A nanobody against a schistosome LIM domain protein

The target was a LIM zinc-binding domain-containing protein from the blood flukes of the family Schistosomatidae, and the sequence used may represent only one domain. Its binding site lay on a helical surface toward the C-terminal end, bordered by strands and loops.

Target sequence: MPFTPAKVEKCVRCDKSVYAAERMEAGGNIWHKRCFCCSKCDMLLNLNNYNQSDRVLYCKKHFQEEVLAKIPKLQSNF

Starting nanobody (VHH) sequence: QWQLVESGGGLVQAGGSLRLSCTASGFSFRLSLMGWYRQTAGNEREWVAFISSIGPIFYADSVKGRFTISRDNAKNTVYLQMNSLKPEDTAVYYCAAIEKIGGYDKPYWGQGTPVTVSS

Here is the predicted structure of the unmutated complex.
Amino acid sequence: MPFTPAKVEKCVRCDKSVYAAERMEAGGNIWHKRCFCCSKCDMLLNLNNYNQSDRVLYCKKHFQEEVLAKIPKLQSNF
Amino acid sequence: QWQLVESGGGLVQAGGSLRLSCTASGFSFRLSLMGWYRQTAGNEREWVAFISSIGPIFYADSVKGRFTISRDNAKNTVYLQMNSLKPEDTAVYYCAAIEKIGGYDKPYWGQGTPVTVSS
Repeated sequence: MPFTPAKVEKCVRCDKSVYAAERMEAGGNIWHKRCFCCSKCDMLLNLNNYNQSDRVLYCKKHFQEEVLAKIPKLQSNF
Repeated sequence: QWQLVESGGGLVQAGGSLRLSCTASGFSFRLSLMGWYRQTAGNEREWVAFISSIGPIFYADSVKGRFTISRDNAKNTVYLQMNSLKPEDTAVYYCAAIEKIGGYDKPYWGQGTPVTVSS
């Protein structure tokens, strides 16, 4: 059988290639460990303390402020 | 058809307790961030407590230590145990479901259950 090269995984945050030693998989996405940070304050996150909305990561504080606090202002589709 | 049905609201004296329930149907309860907002007259709804399917639990600072959120995935139900109630907890409490379809951008709201805490 012909060799089919494995697809290169790209970090959601920086869009650069991710290799095994630096790979973090969470929330259905692939990240560099160093890019696994809160989008508001750059706090480094881990699998026990991250929060995600869409493809954006937040620490607990900023998830409350940027996601939970803003939900009532969103237009509903129902 | 999506439904969120709240129950457990009412009148209670300060220091008392109430347990709110919210039963969901018509969407993927197990995958939703479930929780509660509350609203007083003339103000926007404010978040109170949320629980994810596999992740963290969130409490507003004003209710930490007094309120406990939990979920029962077999019954598609989320609960809010409210202890040590204060008059400032008086509000209409809304169950909310935030379904993860491309992110947390599709809120579903219940009809609300009034809670009155008398002094």

Residues were numbered sequentially along each chain. In the starting complex, the binder's framework residues Tyr37, Trp47 and Trp109 covered a nonpolar patch formed by the target's Leu68, Ala69, Ile71 and Pro72. Of the binder's three variable loops, CDR1 touched target Phe63, CDR2 lay over Leu68 and its neighbours, and CDR3 reached Ile71.

All structures and effects were computed rather than measured, each effect by comparing how predicted interfaces scored. Each candidate was made from the working design, the best so far, and its mutations were carried forward only if it ranked higher.

The first candidate combined F58H with I98W and ranked lower. In CDR2, Phe58 had nestled among the target's Asn51, Lys60, Phe63, Gln64 and Leu68, while Ile98 in CDR3 had rested on target Ile71. The mutant could not be placed reliably. A more polar ring at 58 or extra bulk at 98 might have been responsible.

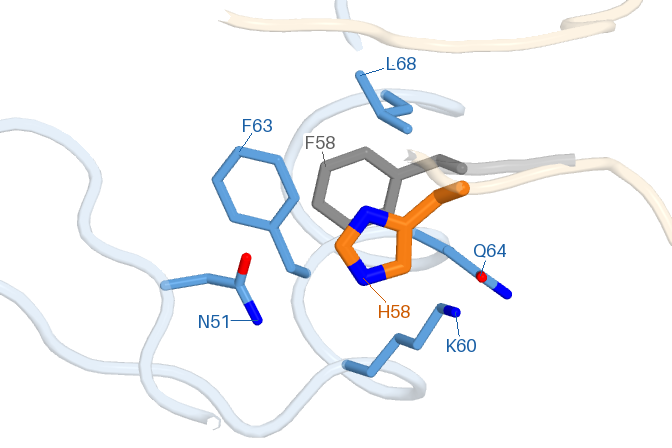
F58H is laid onto the earlier pose, with the old side chain gray, the new one orange, and target Asn51, Lys60, Phe63, Gln64 and Leu68 blue. The close-ups each come from a single predicted structure, whose polar contacts are dashed; the text follows the consensus of the predictions, so the two can differ.

Pairing F58M with Y104H also lowered the rank, and no dependable complex was predicted. Tyr104 in CDR3 had only grazed the target's Asp54 and Leu74, so suspicion fell mainly on position 58, where methionine kept the nonpolar character but lacked a flat, rigid ring.

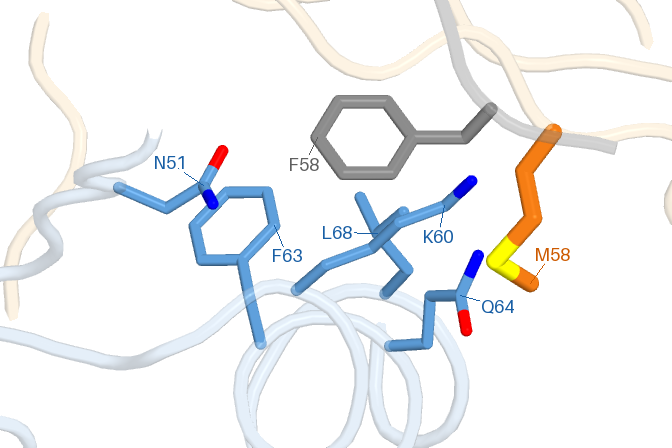
F58M is shown among target Asn51, Lys60, Phe63, Gln64 and Leu68.

With I57V and K100S, the candidate ranked lower and its position on the target became uncertain. Ile57 in CDR2 had merely brushed target Lys60, and Lys100 in CDR3 had no consistent partner. These contacts did not explain the loss.

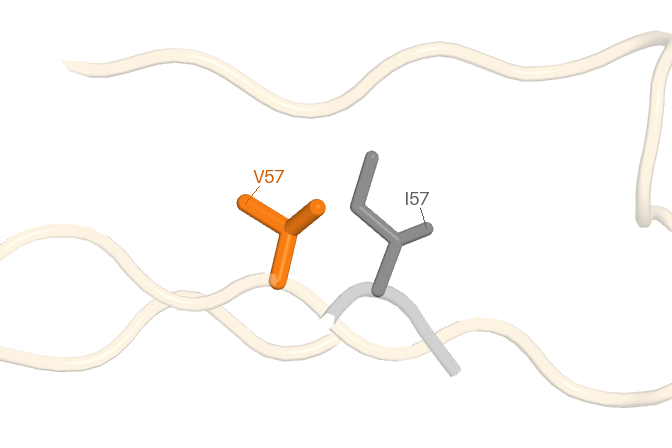
I57V is shown with no target residue close enough to draw.

G102E and Y104F, both in CDR3, left the rank about level. The new glutamate lightly touched target Asp54, the ring at 104 lost its faint contacts, and the backbone of binder Gly103 gained a hydrogen bond to Asp54. Any benefit from that bond may have been offset by bringing two negative charges together.

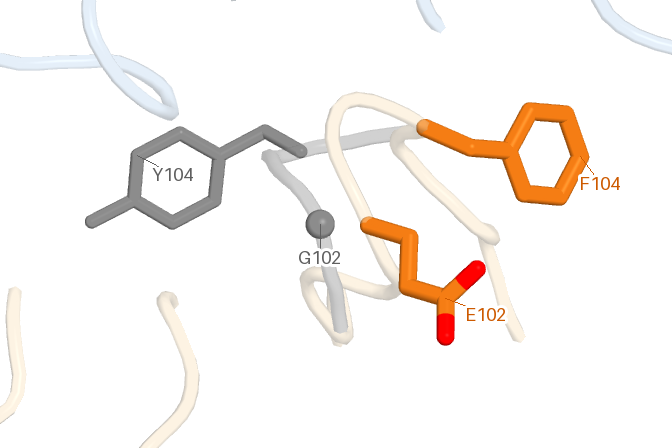
Y104F and G102E are shown with the old binder laid onto the new pose and no target residue in range.

The CDR1 mutation L33Y made no appreciable difference to the ranking. Leucine had lain against target Phe63, whereas tyrosine only skimmed target Gln52 in a shifted complex. The binder apparently accommodated the larger ring by moving, without profit.

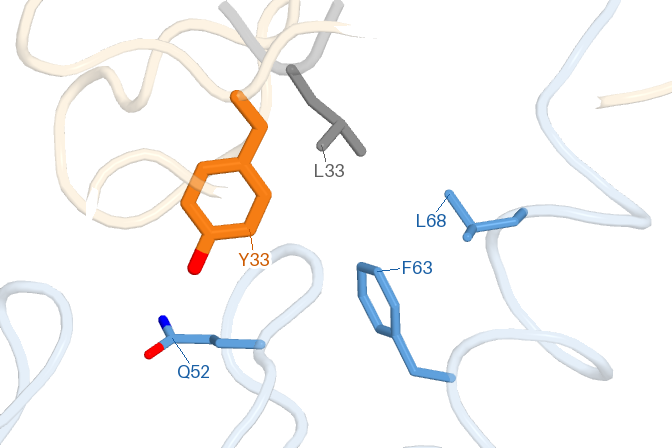
L33Y is shown beside target Gln52, Phe63 and Leu68.

I57D ranked below the working design. An aspartate might have been expected to pair with the nearby target Lys60, which isoleucine had scarcely reached, but the prediction yielded no trustworthy arrangement. An opposite charge in the neighbourhood was evidently not enough.

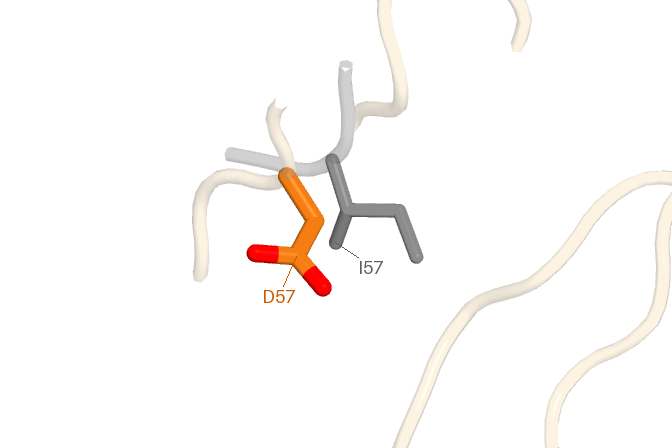
I57D is shown with no target residue near enough to appear.

Placing an aromatic ring at the same position, I57F, likewise gave a lower rank and an unresolved binding mode. Since both charged and bulky nonpolar replacements fared poorly, Ile57 may have helped to shape CDR2 beside Phe58. Its slight contact with the target offered no explanation.

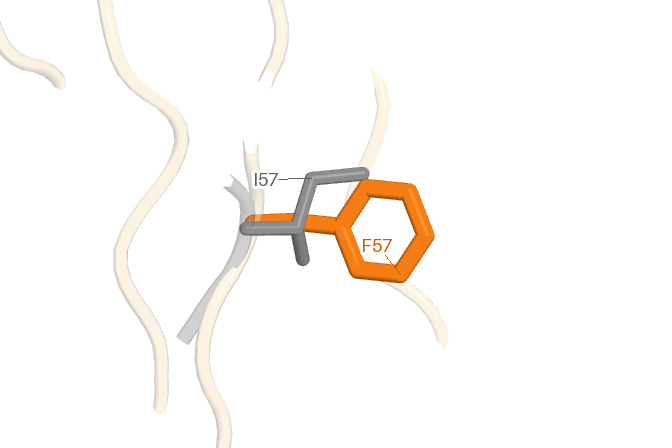
I57F is laid onto the earlier pose, with no target residue in range.

The candidate carrying Y104G and Y108I ranked about the same. Removing these CDR3 rings ended the light contacts of Tyr104 and the packing of Tyr108 against target Phe78. The binder also shifted, so that Leu33 left target Phe63 and Trp47 left target Ala69. Those contacts seemed dispensable in this setting.

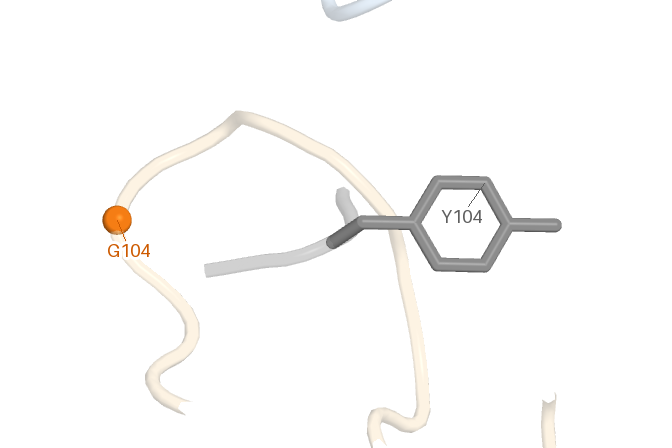
Y104G is shown with the old binder laid onto the new pose and no target residue nearby.

P56N, in CDR2, ranked higher and became the working design. Proline had made only glancing contact with target Asn51, whereas asparagine formed hydrogen bonds to that residue and to the backbone of target Tyr50. An amide can both donate and accept such bonds, which probably suited this polar edge of the site. As the binder resettled, its Ile54 met target Tyr50, its Tyr104 met target Arg55, and the backbone of its Asp105 bonded to target Asp54. Binder Pro107 lost contact with target Ile71.

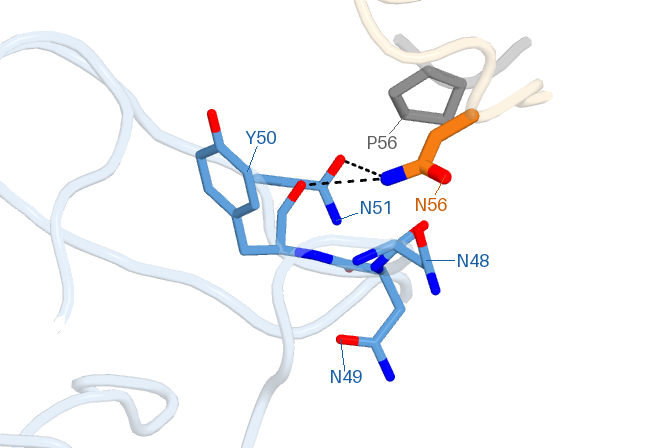
P56N is shown beside target Asn48, Asn49, Tyr50 and Asn51.

I54F together with F58S ranked far lower than the new working design. The first mutation enlarged the CDR2 side chain resting on target Tyr50, and the second removed the ring lying against target Phe63 and Leu68. No convincing complex remained, and this pair alone could not apportion the damage.

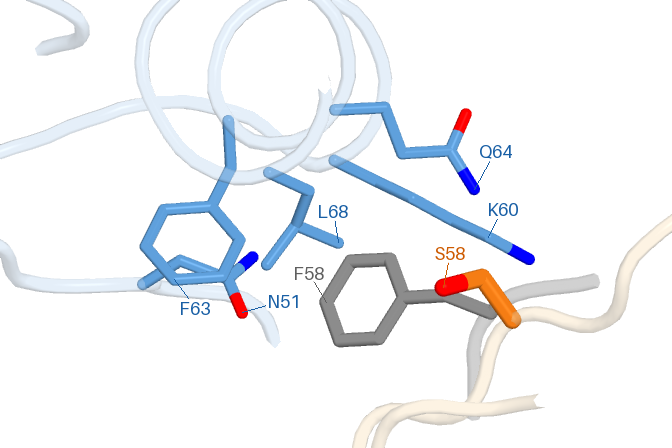
F58S, from the pair with I54F, is shown among target Asn51, Lys60, Phe63, Gln64 and Leu68.

F58V with D105R brought a steep fall in rank, leaving the binder without a reliable placement. Asp105 in CDR3 had hydrogen-bonded to target Ser53 and the backbone of Asp54, despite lying near the latter's negative charge. Arginine offered a complementary charge but probably could not reproduce those short-range bonds, and valine was probably too small to replace Phe58. Either could have caused the fall.

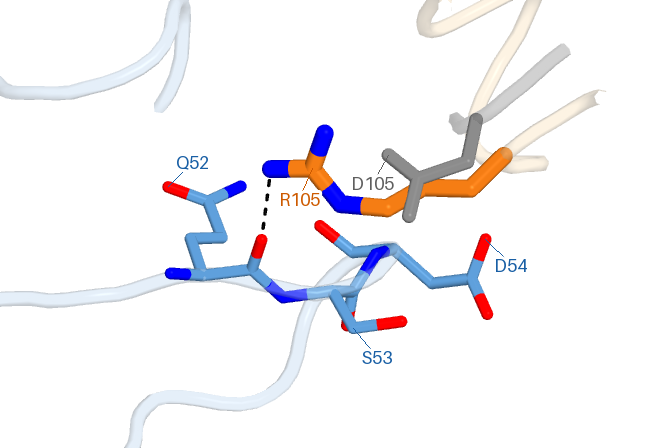
D105R is shown beside target Gln52, Ser53 and Asp54.

The CDR3 mutation K100Q ranked lower. Lysine had only just reached target Gln52, whereas glutamine lay against target Ser53 and Asp54 and bonded to the latter's backbone. The binder moved, gaining contacts with target Ile71 and Lys73, but its Tyr37 lost a hydrogen bond to the backbone of target Leu68, and its Trp47 came away from Leu68 and Ala69. The losses in the framework apparently outweighed the gains.

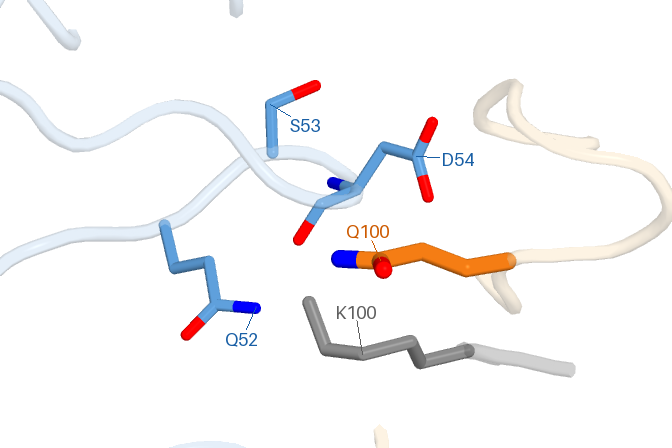
K100Q is shown beside target Gln52, Ser53 and Asp54, with the old binder laid onto the new pose.

F58S on its own ranked far lower, with no credible docking. Losing the phenyl ring was therefore sufficient for a large drop. A small polar serine presumably could not cover the target's Phe63 and Leu68 or the aliphatic portions of Lys60 and Gln64. A need for a large nonpolar ring would also fit every earlier replacement of Phe58.

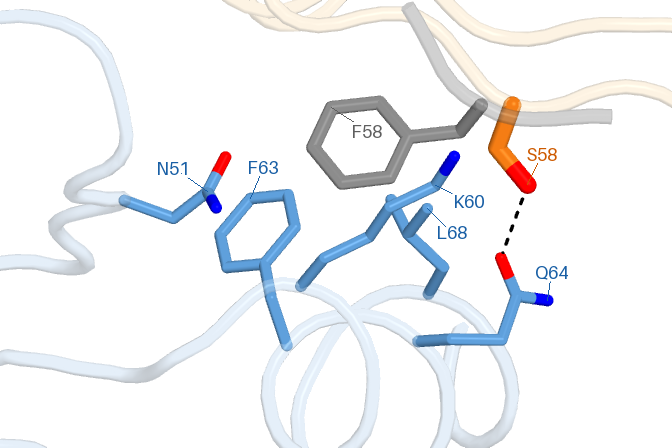
F58S is shown among target Asn51, Lys60, Phe63, Gln64 and Leu68.

Combining Y104H with P107Y in CDR3 raised the rank, and both mutations were carried forward. Tyr104 had rested on target Asp54 and Arg55, while histidine merely brushed Asp54. At 107, a proline with no regular partner gave way to a tyrosine lying against target Ile71 and Gln75. This added cover of the helical surface was the likelier source of the gain, although neither mutation was tested alone.

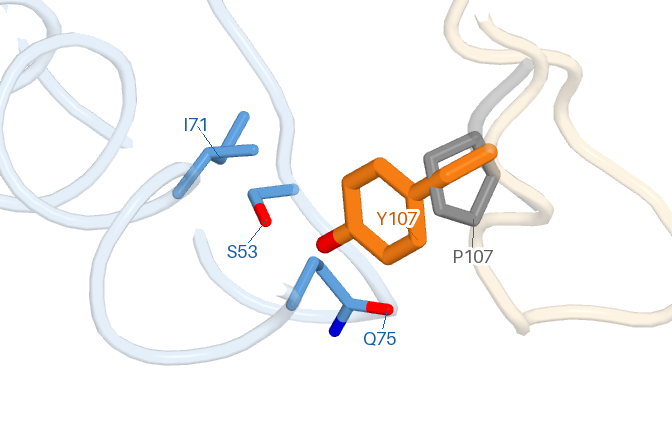
P107Y is shown beside target Ser53, Ile71 and Gln75.

The candidate with K100P and H104W ranked higher and became the working design. Proline gave up the faint contact of lysine with target Gln52, and tryptophan restored packing against target Asp54 and Arg55. Between them, the backbone of binder Gly102 gained a hydrogen bond to Arg55, and that of binder Gly103 paired with the main chain of both target residues. A broad indole ring suits the flat end of an arginine, and proline may have steadied the loop, but their contributions could not be separated.

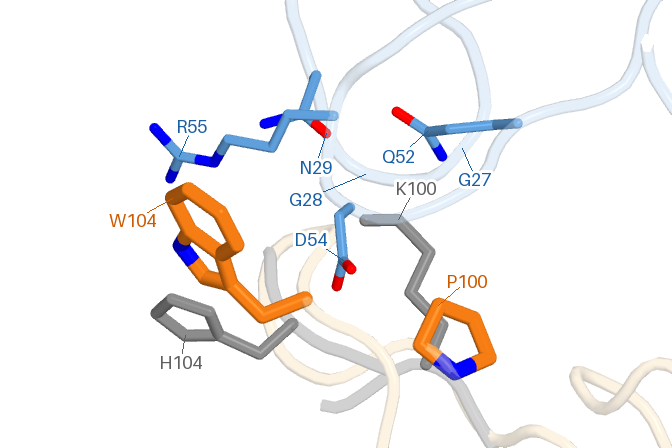
H104W and K100P are shown with target Gly27, Gly28, Asn29, Gln52, Asp54 and Arg55.

G103H moved the design down the ranking. In place of glycine's main-chain pairing with target Asp54 and Arg55, histidine leaned on Arg55 and hydrogen-bonded to it, while binder Gly102 and Trp104 both lost their hold on that arginine. A side chain here probably disturbed a loop shape that glycine had allowed.

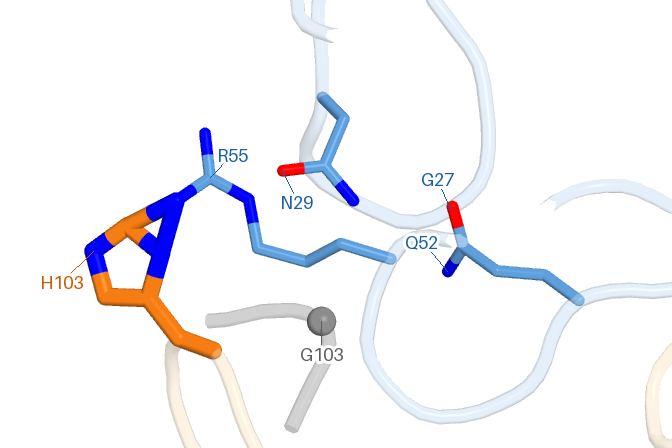
G103H is shown with target Gly27, Asn29, Gln52 and Arg55.

With G102A and Y107K, the rank was essentially unchanged, and the working design was retained. Alanine preserved the backbone bond to target Arg55. Lysine still lay against target Ile71, presumably through its aliphatic stem, but no longer met target Gln75, which instead gained a hydrogen bond from binder Trp109. The exchange appeared roughly even.

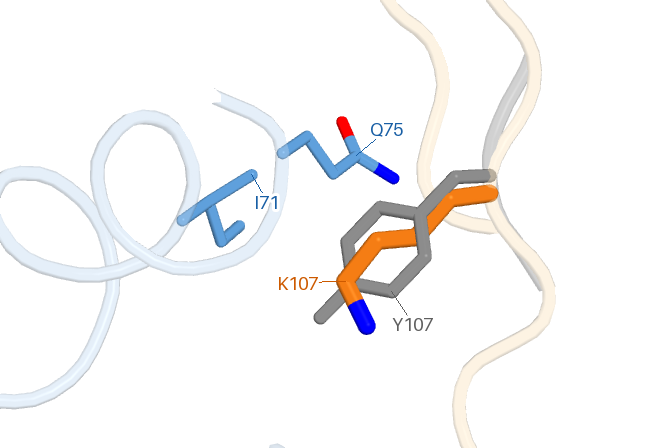
Y107K is shown beside target Ile71 and Gln75.

The best design overall was thus the one completed by K100P and H104W. It differed from the start by P56N, K100P, Y104W and P107Y, ranked far higher, and had a confidently predicted interface.

Final nanobody sequence: QWQLVESGGGLVQAGGSLRLSCTASGFSFRLSLMGWYRQTAGNEREWVAFISSIGNIFYADSVKGRFTISRDNAKNTVYLQMNSLKPEDTAVYYCAAIEPIGGWDKYYWGQGTPVTVSS

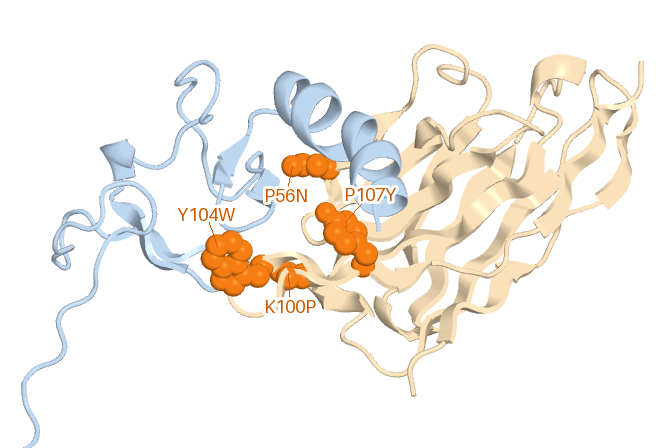
The whole final complex is shown with the target pale blue, the binder pale orange, and the side chains that differ from the start as orange spheres.

Taken together, the predictions favored a binder that covered the target's helical patch with aromatic and other nonpolar side chains. The clearest requirement was phenylalanine at binder position 58, against target Phe63 and Leu68, with isoleucine kept beside it at 57. Binder Tyr37, Trp47, Phe50 and Trp109 covered the surface around target Leu68 and Ile71, although none was mutated. Position 107 seemed to want a side chain long enough to reach Ile71, and either tyrosine or lysine did so.

Along the polar edge, from target Tyr50 to Arg55, the predictions favored well-placed hydrogen bonds. These came from the binder's Asn56 and from a CDR3 loop carrying Pro100, a small residue at 102, Gly103, Trp104 and Asp105, with the evidence for most of that loop coming from paired mutations. They disfavored replacing Phe58 or Ile57, putting a bulky side chain at 103, and gaining contacts at the edge at the cost of the framework's hold on target Leu68.